# Designing a minibinder for a putative pre-16S rRNA nuclease

The target is a putative pre-16S rRNA nuclease from a Phycisphaerae bacterium.

Target sequence: MLILAIDLGDKRTGLAVGDSTTGTVMPVEVLEVPRGPALLESLQNAVRDHGPERLVIGLPLNMDGSEGERAGICRAFGEALGSLVELPVCFQDERLSSEEANRRMARSGRTHGAKKKLRDALAACVVLEDYLRG

Starting binder: SKKELIKELKRLLELTIRQTKALLRILKRAIDRLEKVVDEGASEEEIEKAEDKVETTIDILEYVNEMRMKIMMEVLEEAKKQ

All structures and effects described here are computed predictions, plausible but untested by experiment.

## Round 1

Problem: What happens when the starting binder takes Arg11Met, Arg18Leu and Gln19Ile in helix 1, and Lys53Met in helix 2?

Solution: Predicted affinity falls sharply, and the variant cannot be placed reliably on the target. Binder Arg11 and Lys53 originally form salt bridges with target Asp19 and Glu29, while Gln19 and Lys53 hydrogen-bond to the target's backbone. Hydrophobic side chains can do neither, which may explain the loss.

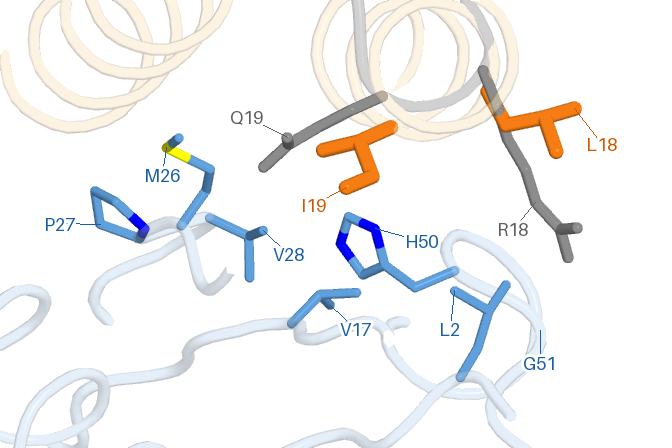
Gln19Ile and Arg18Leu are laid onto the earlier pose near target Leu2, Met26 and Pro27, with old side chains gray, new ones orange and target residues blue. Each close-up shows one of several predicted models, with close polar atoms joined by dashes; the text follows the consensus of the predictions, so the two can differ.

## Round 2

Problem: How does the starting binder respond to Asp59Leu, Tyr63Gln and Val64Lys, all in helix 2?

Solution: It is predicted to bind far worse, and its position becomes uncertain. The mutations remove a salt bridge to target Lys115 and an aromatic ring lying against target Pro27, Arg110, Leu118 and Leu122. They also put a charge where valine meets the target's nonpolar Met26 and Pro27, probably a poor match.

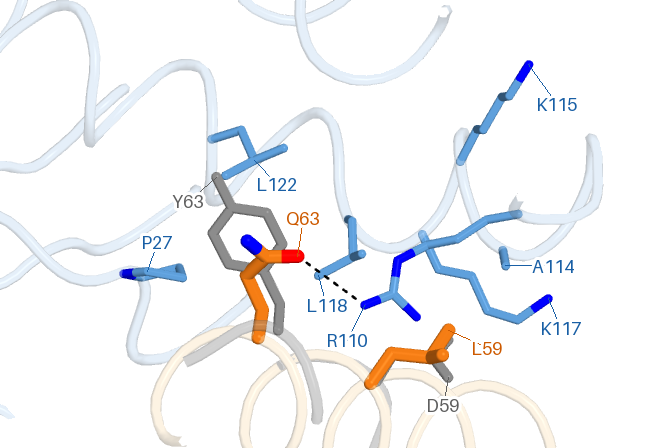
Tyr63Gln and Asp59Leu appear with target Pro27, Arg110, Lys115 and Leu118.

## Round 3

Problem: What follows from Leu12Glu and Gln19Ile in helix 1, together with Arg68Phe in helix 2?

Solution: This variant is expected to be a stronger binder and becomes the running best, carrying all three mutations forward. Binder Ile19 gives up glutamine's hydrogen bond to the target backbone but reaches target Val17 as well as Met26. Binder Phe68 also rests on Met26, and Glu12 supplies a hydrogen bond to target Thr24 as Arg68's disappears. Surrounding the methionine with nonpolar groups plausibly helps, although no mutation is tested alone.

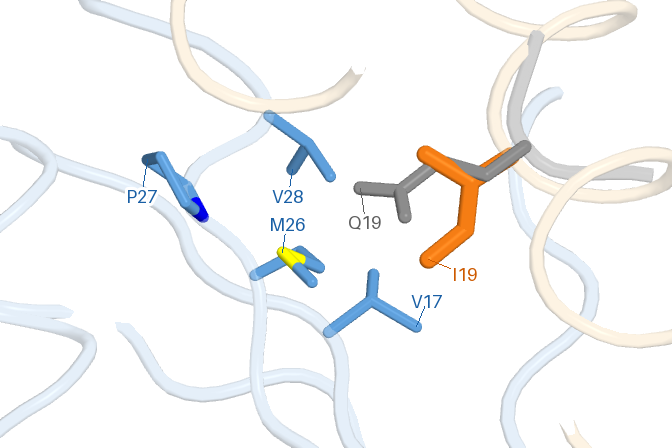
Gln19Ile is shown beside target Val17, Met26, Pro27 and Val28.

## Round 4

Problem: Where does the running best go with Arg29Tyr in helix 1 and Glu55Ser, Asp59Ser and Ile71Ala in helix 2?

Solution: Its predicted affinity falls steeply. Binder positions 29 and 59 lose their salt bridges to target Asp49 and Lys115, and the unchanged Glu62 loses its bridge to target Arg110. Binder Glu55 and Ile71 only graze the target beforehand, so the lost charge pairs seem the likelier cause.

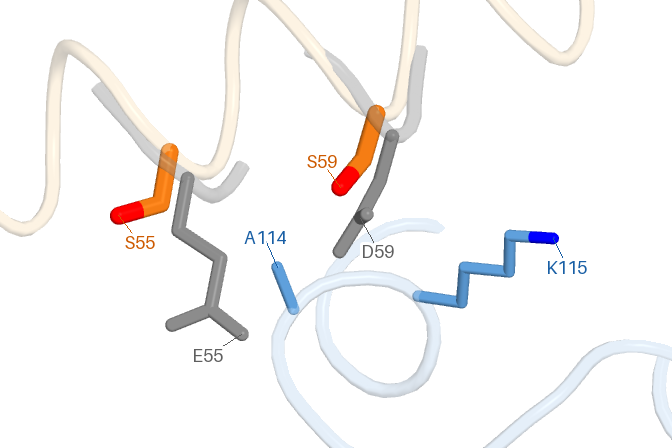
Asp59Ser and Glu55Ser are drawn with target Ala114 and Lys115.

## Round 5

Problem: What do Arg18Ser in helix 1 and Glu62Gln, Tyr63Ile and Ile71Val in helix 2 do together?

Solution: The result is expected to be a much weaker binder. Binder Arg18 touches target Leu2 and hydrogen-bonds to the backbone of His50 and Gly51, which serine appears too short to reach. Neutral Gln62 gives up salt bridges to target Arg110 and Lys115, and Ile63 loses tyrosine's contacts with target Leu118 and Leu122.

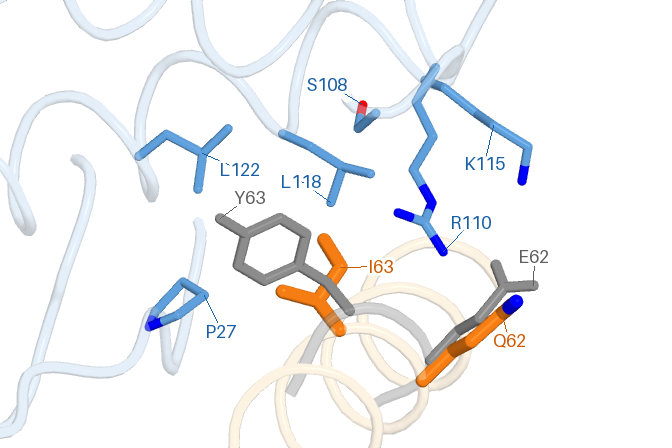
Tyr63Ile and Glu62Gln appear among target Pro27, Arg110, Leu118 and Leu122.

## Round 6

Problem: Helix 1 now receives Arg18Ser, Ala22His and Leu23Tyr. How does the design fare?

Solution: It is predicted to bind far worse, with no dependable docking arrangement. Binder Arg18's backbone bonds are again removed. Bulky rings also replace an alanine near target Asp49 and His50 and a leucine against target Val28, so crowding may contribute.

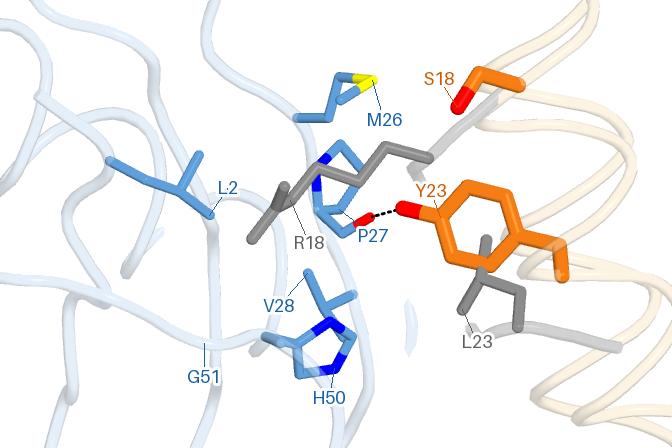
Leu23Tyr and Arg18Ser are shown with target Leu2, Val28, His50 and Gly51.

## Round 7

Problem: What is the effect of Arg11Ala and Arg29Ser in helix 1, plus Ile60Leu and Phe68Leu in helix 2?

Solution: Predicted affinity falls. Both leucines keep the earlier contacts, and Leu60 adds target Pro27. However, Ala11 loses most of arginine's contact with target Thr21 and Thr22, and Ser29 cannot form the salt bridge to target Asp49. Those losses may outweigh the added packing.

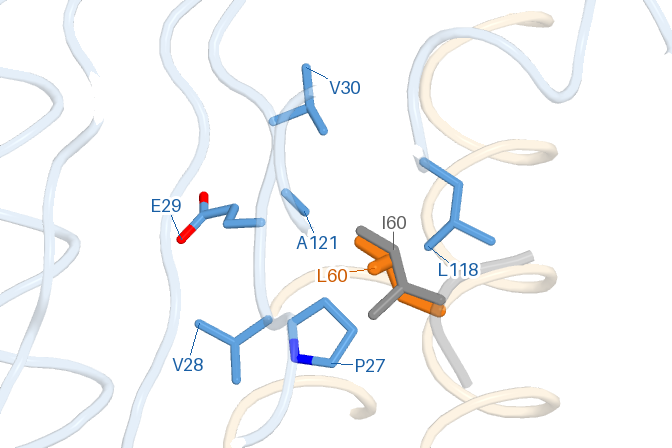
Ile60Leu is drawn beside target Pro27, Val28 and Glu29.

## Round 8

Problem: How do Glu12Gln, Thr16Ala and Leu23Ile in helix 1 combine with Asp59Asn in helix 2?

Solution: Predicted affinity rises, and all four mutations pass into the new running best. Binder Gln12 keeps the hydrogen bond to target Thr24 and adds contact with Thr22, while Phe68 now reaches Thr24 too. Binder Ile23 still meets target Val28, Asn59 touches target Lys115 without the former salt bridge, and position 16 has no lasting contact either way. A closer fit around the target's threonines is one possible explanation.

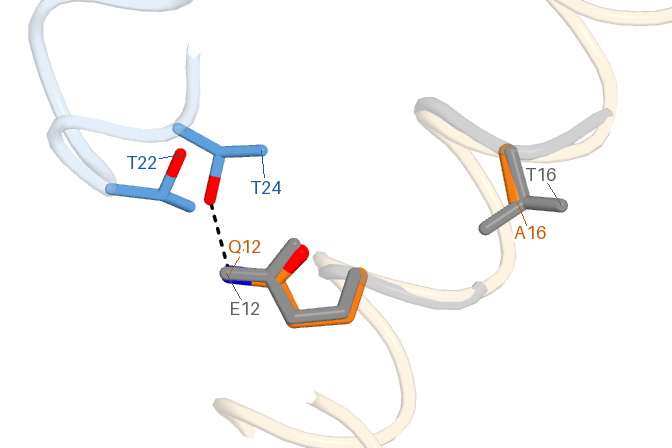
Glu12Gln and Thr16Ala appear with target Thr22 and Thr24.

## Round 9

Problem: What comes of Ile19Val and Ala22Lys in helix 1, with Asn59Trp in helix 2?

Solution: The variant is predicted to bind much worse. Binder Lys22 gains a hydrogen bond to the backbone of target His50, but Arg18 loses its hold on target Leu2, His50 and Gly51, suggesting competition for one site. The smaller Val19 no longer reaches target Val17, while Trp59 simply retains contact with target Lys115.

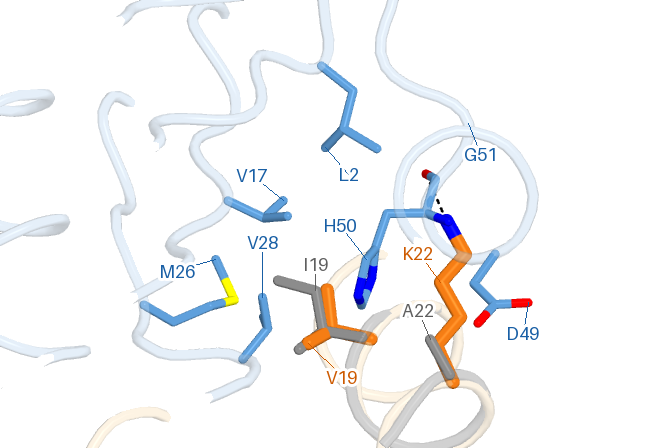
Ala22Lys and Ile19Val are shown near target Val17, Met26, Asp49 and His50.

## Round 10

Problem: Suppose helix 1 takes Leu15Glu, Arg18Phe and Ala22Tyr, and helix 2 takes Glu55Trp. What happens?

Solution: Predicted affinity falls a long way, and the binder shifts on the target. Binder Phe18 lies against target Thr24 and Met26, away from arginine's backbone partners. Binder Tyr22 settles against target Val17, Met26, Val28 and His50, but Ile19 loses Val17 and Gln12 loses its hydrogen bond. The new contacts seem to come at the expense of better ones.

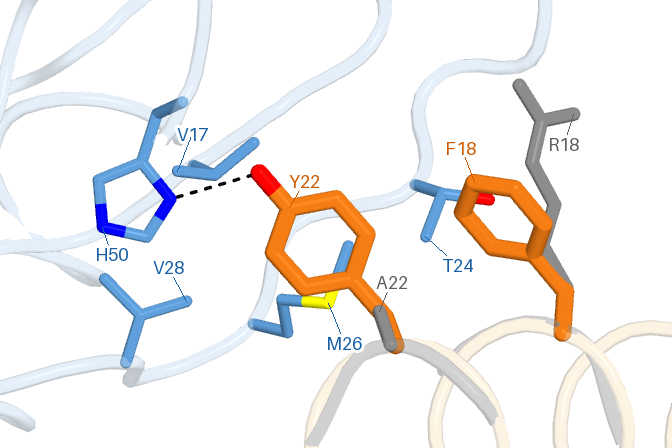
Ala22Tyr and Arg18Phe appear with target Val17, Thr24, Met26 and His50, with the old binder laid onto the new pose.

## Round 11

Problem: How does the running best respond to Glu8Pro and Gln12Asn in helix 1 and Phe68Leu in helix 2?

Solution: It is expected to become a weaker binder. Although Asn12 hydrogen-bonds to target Thr22 and Thr24, Leu68 loses the ring's contacts with target Thr24 and Met26. The bridge from binder Glu62 to target Arg110 also goes, and proline may disturb helix 1.

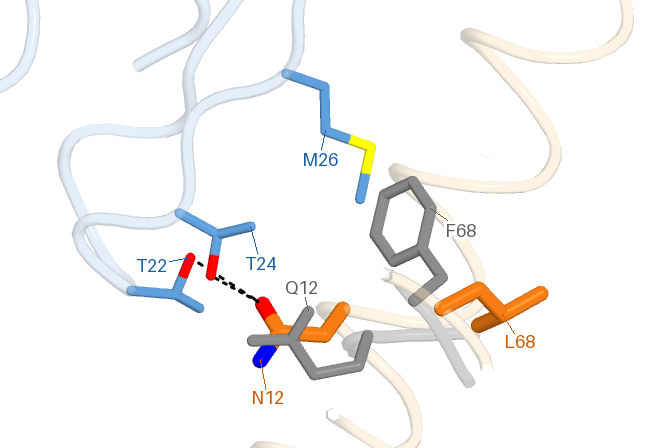
Gln12Asn and Phe68Leu are drawn with target Thr22, Thr24 and Met26.

## Round 12

Problem: What results from Ile26Arg in helix 1 alongside Thr56Met and Tyr63Leu in helix 2?

Solution: Predicted affinity is about unchanged, so the running best stays. Binder Arg26 adds a salt bridge to target Glu29 and a hydrogen bond to Val28's backbone. Binder Leu63 loses target Leu118 and Leu122, but Met56 picks up target Lys117 and Leu118. With binder Arg25 and Asp52 also losing polar contacts, gains and losses appear to cancel.

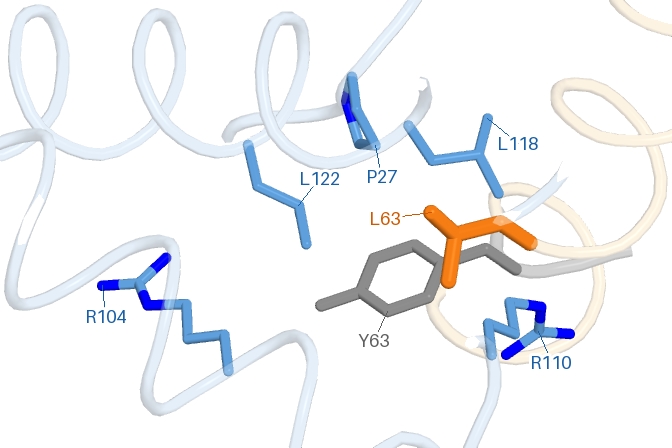
Tyr63Leu is shown among target Pro27, Arg110, Leu118 and Leu122.

## Round 13

Problem: What do Glu8His, Ile19Trp and Ile26Arg, all in helix 1, do to the design?

Solution: It is predicted to bind worse. Binder His8 meets target Thr22, Trp19 extends to target Gly18, Asp19 and Thr24, and Arg26 pairs with target Glu29 and Asp49. Yet binder Arg18 and Arg25 lose hydrogen bonds to the backbone of target Gly51 and Asp49, hinting that larger side chains unsettle their neighbors.

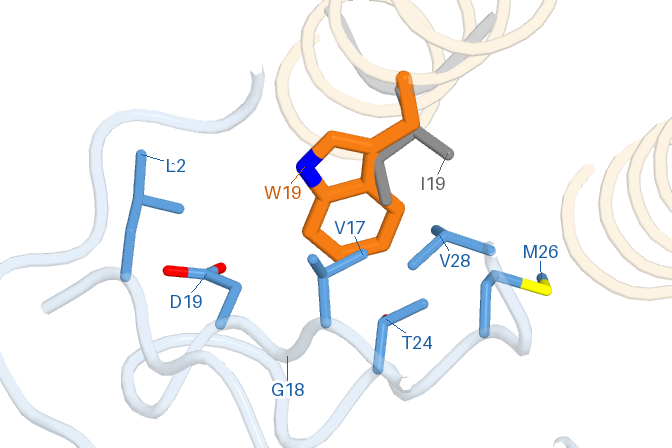
Ile19Trp appears beside target Val17, Gly18, Asp19, Thr24 and Met26.

## Round 14

Problem: How does a variant with Ile23Thr in helix 1 and Glu62Pro, Tyr63Glu and Phe68Val in helix 2 compare?

Solution: A far weaker binder is expected. Binder Thr23 only brushes target Val28, Glu63 loses target Arg110 and Leu122, and Val68 loses target Thr24. Proline at position 62 removes a salt bridge to Arg110 and, lacking a backbone amide hydrogen, may distort helix 2.

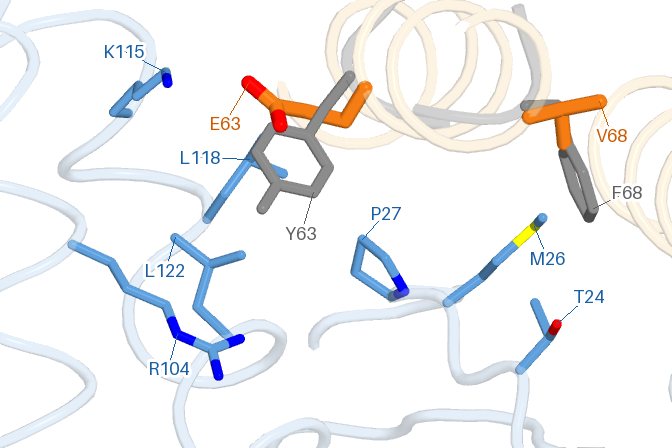
Tyr63Glu and Phe68Val are drawn with target Thr24, Met26, Pro27 and Leu118.

## Round 15

Problem: What follows Arg11Leu and Arg29Glu in helix 1, with Asp52Tyr and Phe68Tyr in helix 2?

Solution: Predicted affinity falls sharply. Binder Glu29 places a negative charge near target Asp49, probably turning attraction into repulsion. Binder Tyr52 touches target Lys117 without aspartate's salt bridge, and Leu11 scarcely reaches target Thr21 and Thr22. At position 68, tyrosine keeps phenylalanine's contacts.

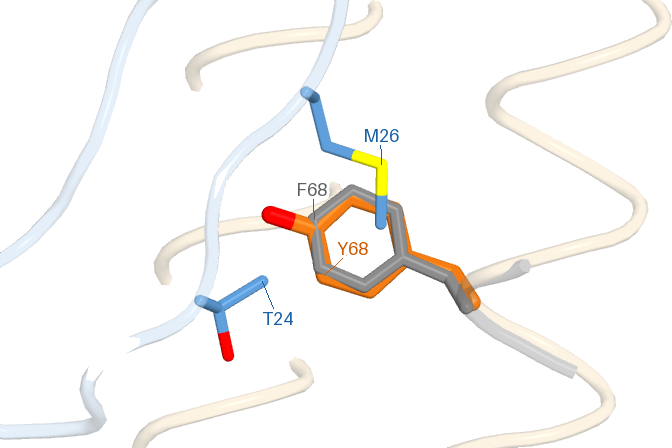
Phe68Tyr is shown with target Thr24 and Met26.

## Round 16

Problem: How does Ile19Trp in helix 1 fare with Asn59Asp and Phe68His in helix 2?

Solution: The variant is predicted to bind about as well as the running best and is not carried forward. Binder Trp19 again covers more surface, and Asp59 restores the salt bridge to target Lys115. Perhaps offsetting this, His68 loses target Thr24, Glu62 its bridge to target Arg110, and Arg18 its bond to target Gly51.

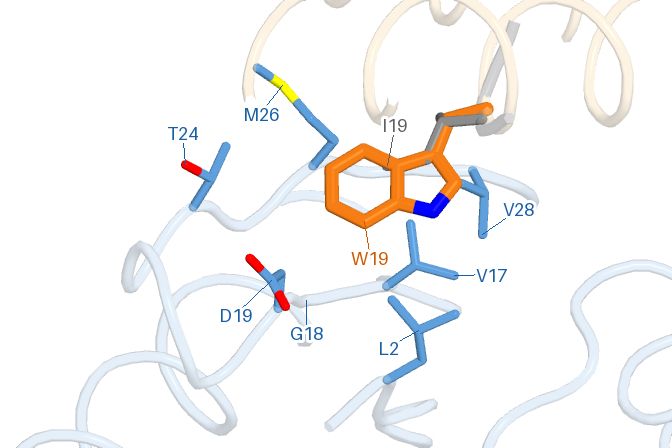
Ile19Trp is drawn among target Val17, Asp19, Thr24 and Met26.

## Round 17

Problem: What is the effect of Leu15Ile and Ile19Asn in helix 1, plus Tyr63Phe in helix 2?

Solution: The design is predicted to bind far worse. Binder Phe63 keeps tyrosine's partners, which points toward helix 1 as the cause. There, polar Asn19 hardly meets target Val17 and Met26, Ile15 trades target Asp19 for Thr22, and Arg18 lets go of target Leu2, His50 and Gly51.

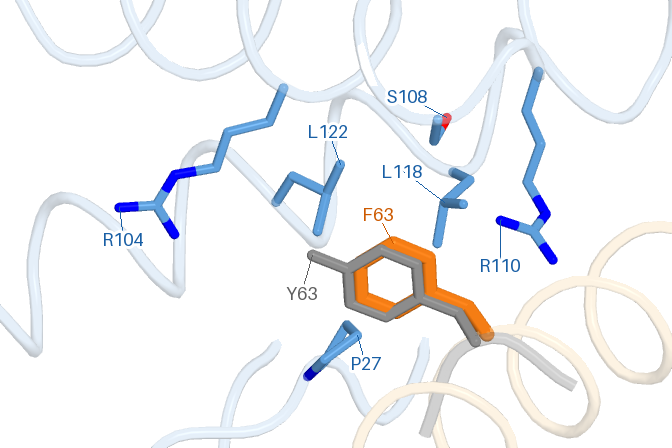
Tyr63Phe appears with target Pro27, Arg110, Leu118 and Leu122.

## Round 18

Problem: What happens with Gln12Thr in helix 1 and Lys53Val and Val64Tyr in helix 2?

Solution: Predicted affinity falls greatly, and the binder's placement is too uncertain to read new contacts. Valine cannot reproduce Lys53's bonds to target Glu29 and the Val30 backbone. Threonine may be too short to reach target Thr24, and tyrosine too large for the space beside target Met26 and Pro27.

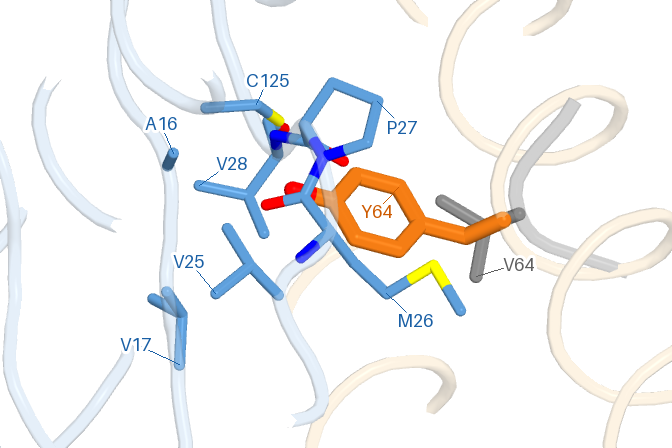
Val64Tyr is laid onto the earlier pose near target Val25, Met26 and Pro27.

## What the target wants from a binder

The overall best comes from round 8 and is expected to be a far stronger binder than the start. Its net mutations are Leu12Gln, Thr16Ala, Gln19Ile, Leu23Ile, Asp59Asn and Arg68Phe.

Final binder: SKKELIKELKRQLELAIRITKAILRILKRAIDRLEKVVDEGASEEEIEKAEDKVETTINILEYVNEMFMKIMMEVLEEAKKQ

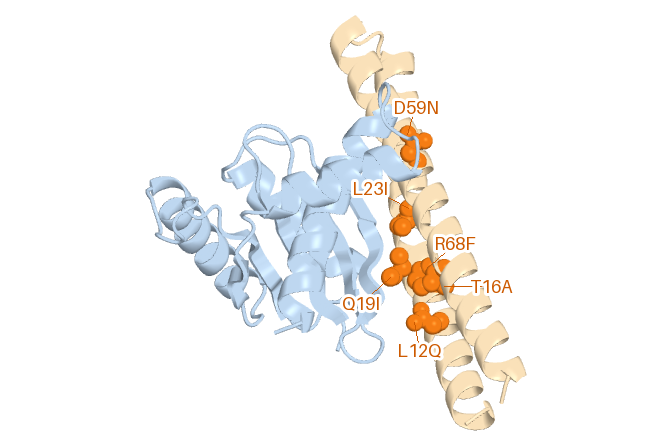
The final complex shows the target in pale blue and the binder in pale orange, with side chains that differ from the start as orange spheres.

The predictions favor a nonpolar center, with binder Ile19, Ile23, Ile60, Val64, Met67 and Phe68 covering the target's strands around Val17 and Met26 to Val28. Isoleucine at 19 and phenylalanine at 68 look well suited, though mutations always come in groups, so individual preferences are inferences. Binder Tyr63 extends this surface to target Leu118 and Leu122. Leucine there is tolerated in a variant where Met56 reaches Leu118.

Around that center, the predictions favor matched polar groups. Binder Gln12 bonds to target Thr24, and Arg18 to the backbone of target His50 and Gly51. Every variant replacing Arg18 is predicted to bind far worse. Positive binder Arg29 and Lys53 suit target Asp49 and Glu29, while negative binder Asp52, Glu62 and Glu66 suit target Lys117 and Arg110. A charge at binder position 59 appears optional.

The predictions argue against stripping out the other charge pairs, placing an acid opposite target Asp49, or putting proline in either helix. They favor keeping binder position 22 small and position 64 compact and nonpolar, and avoiding extra bulk that displaces existing hydrogen bonds.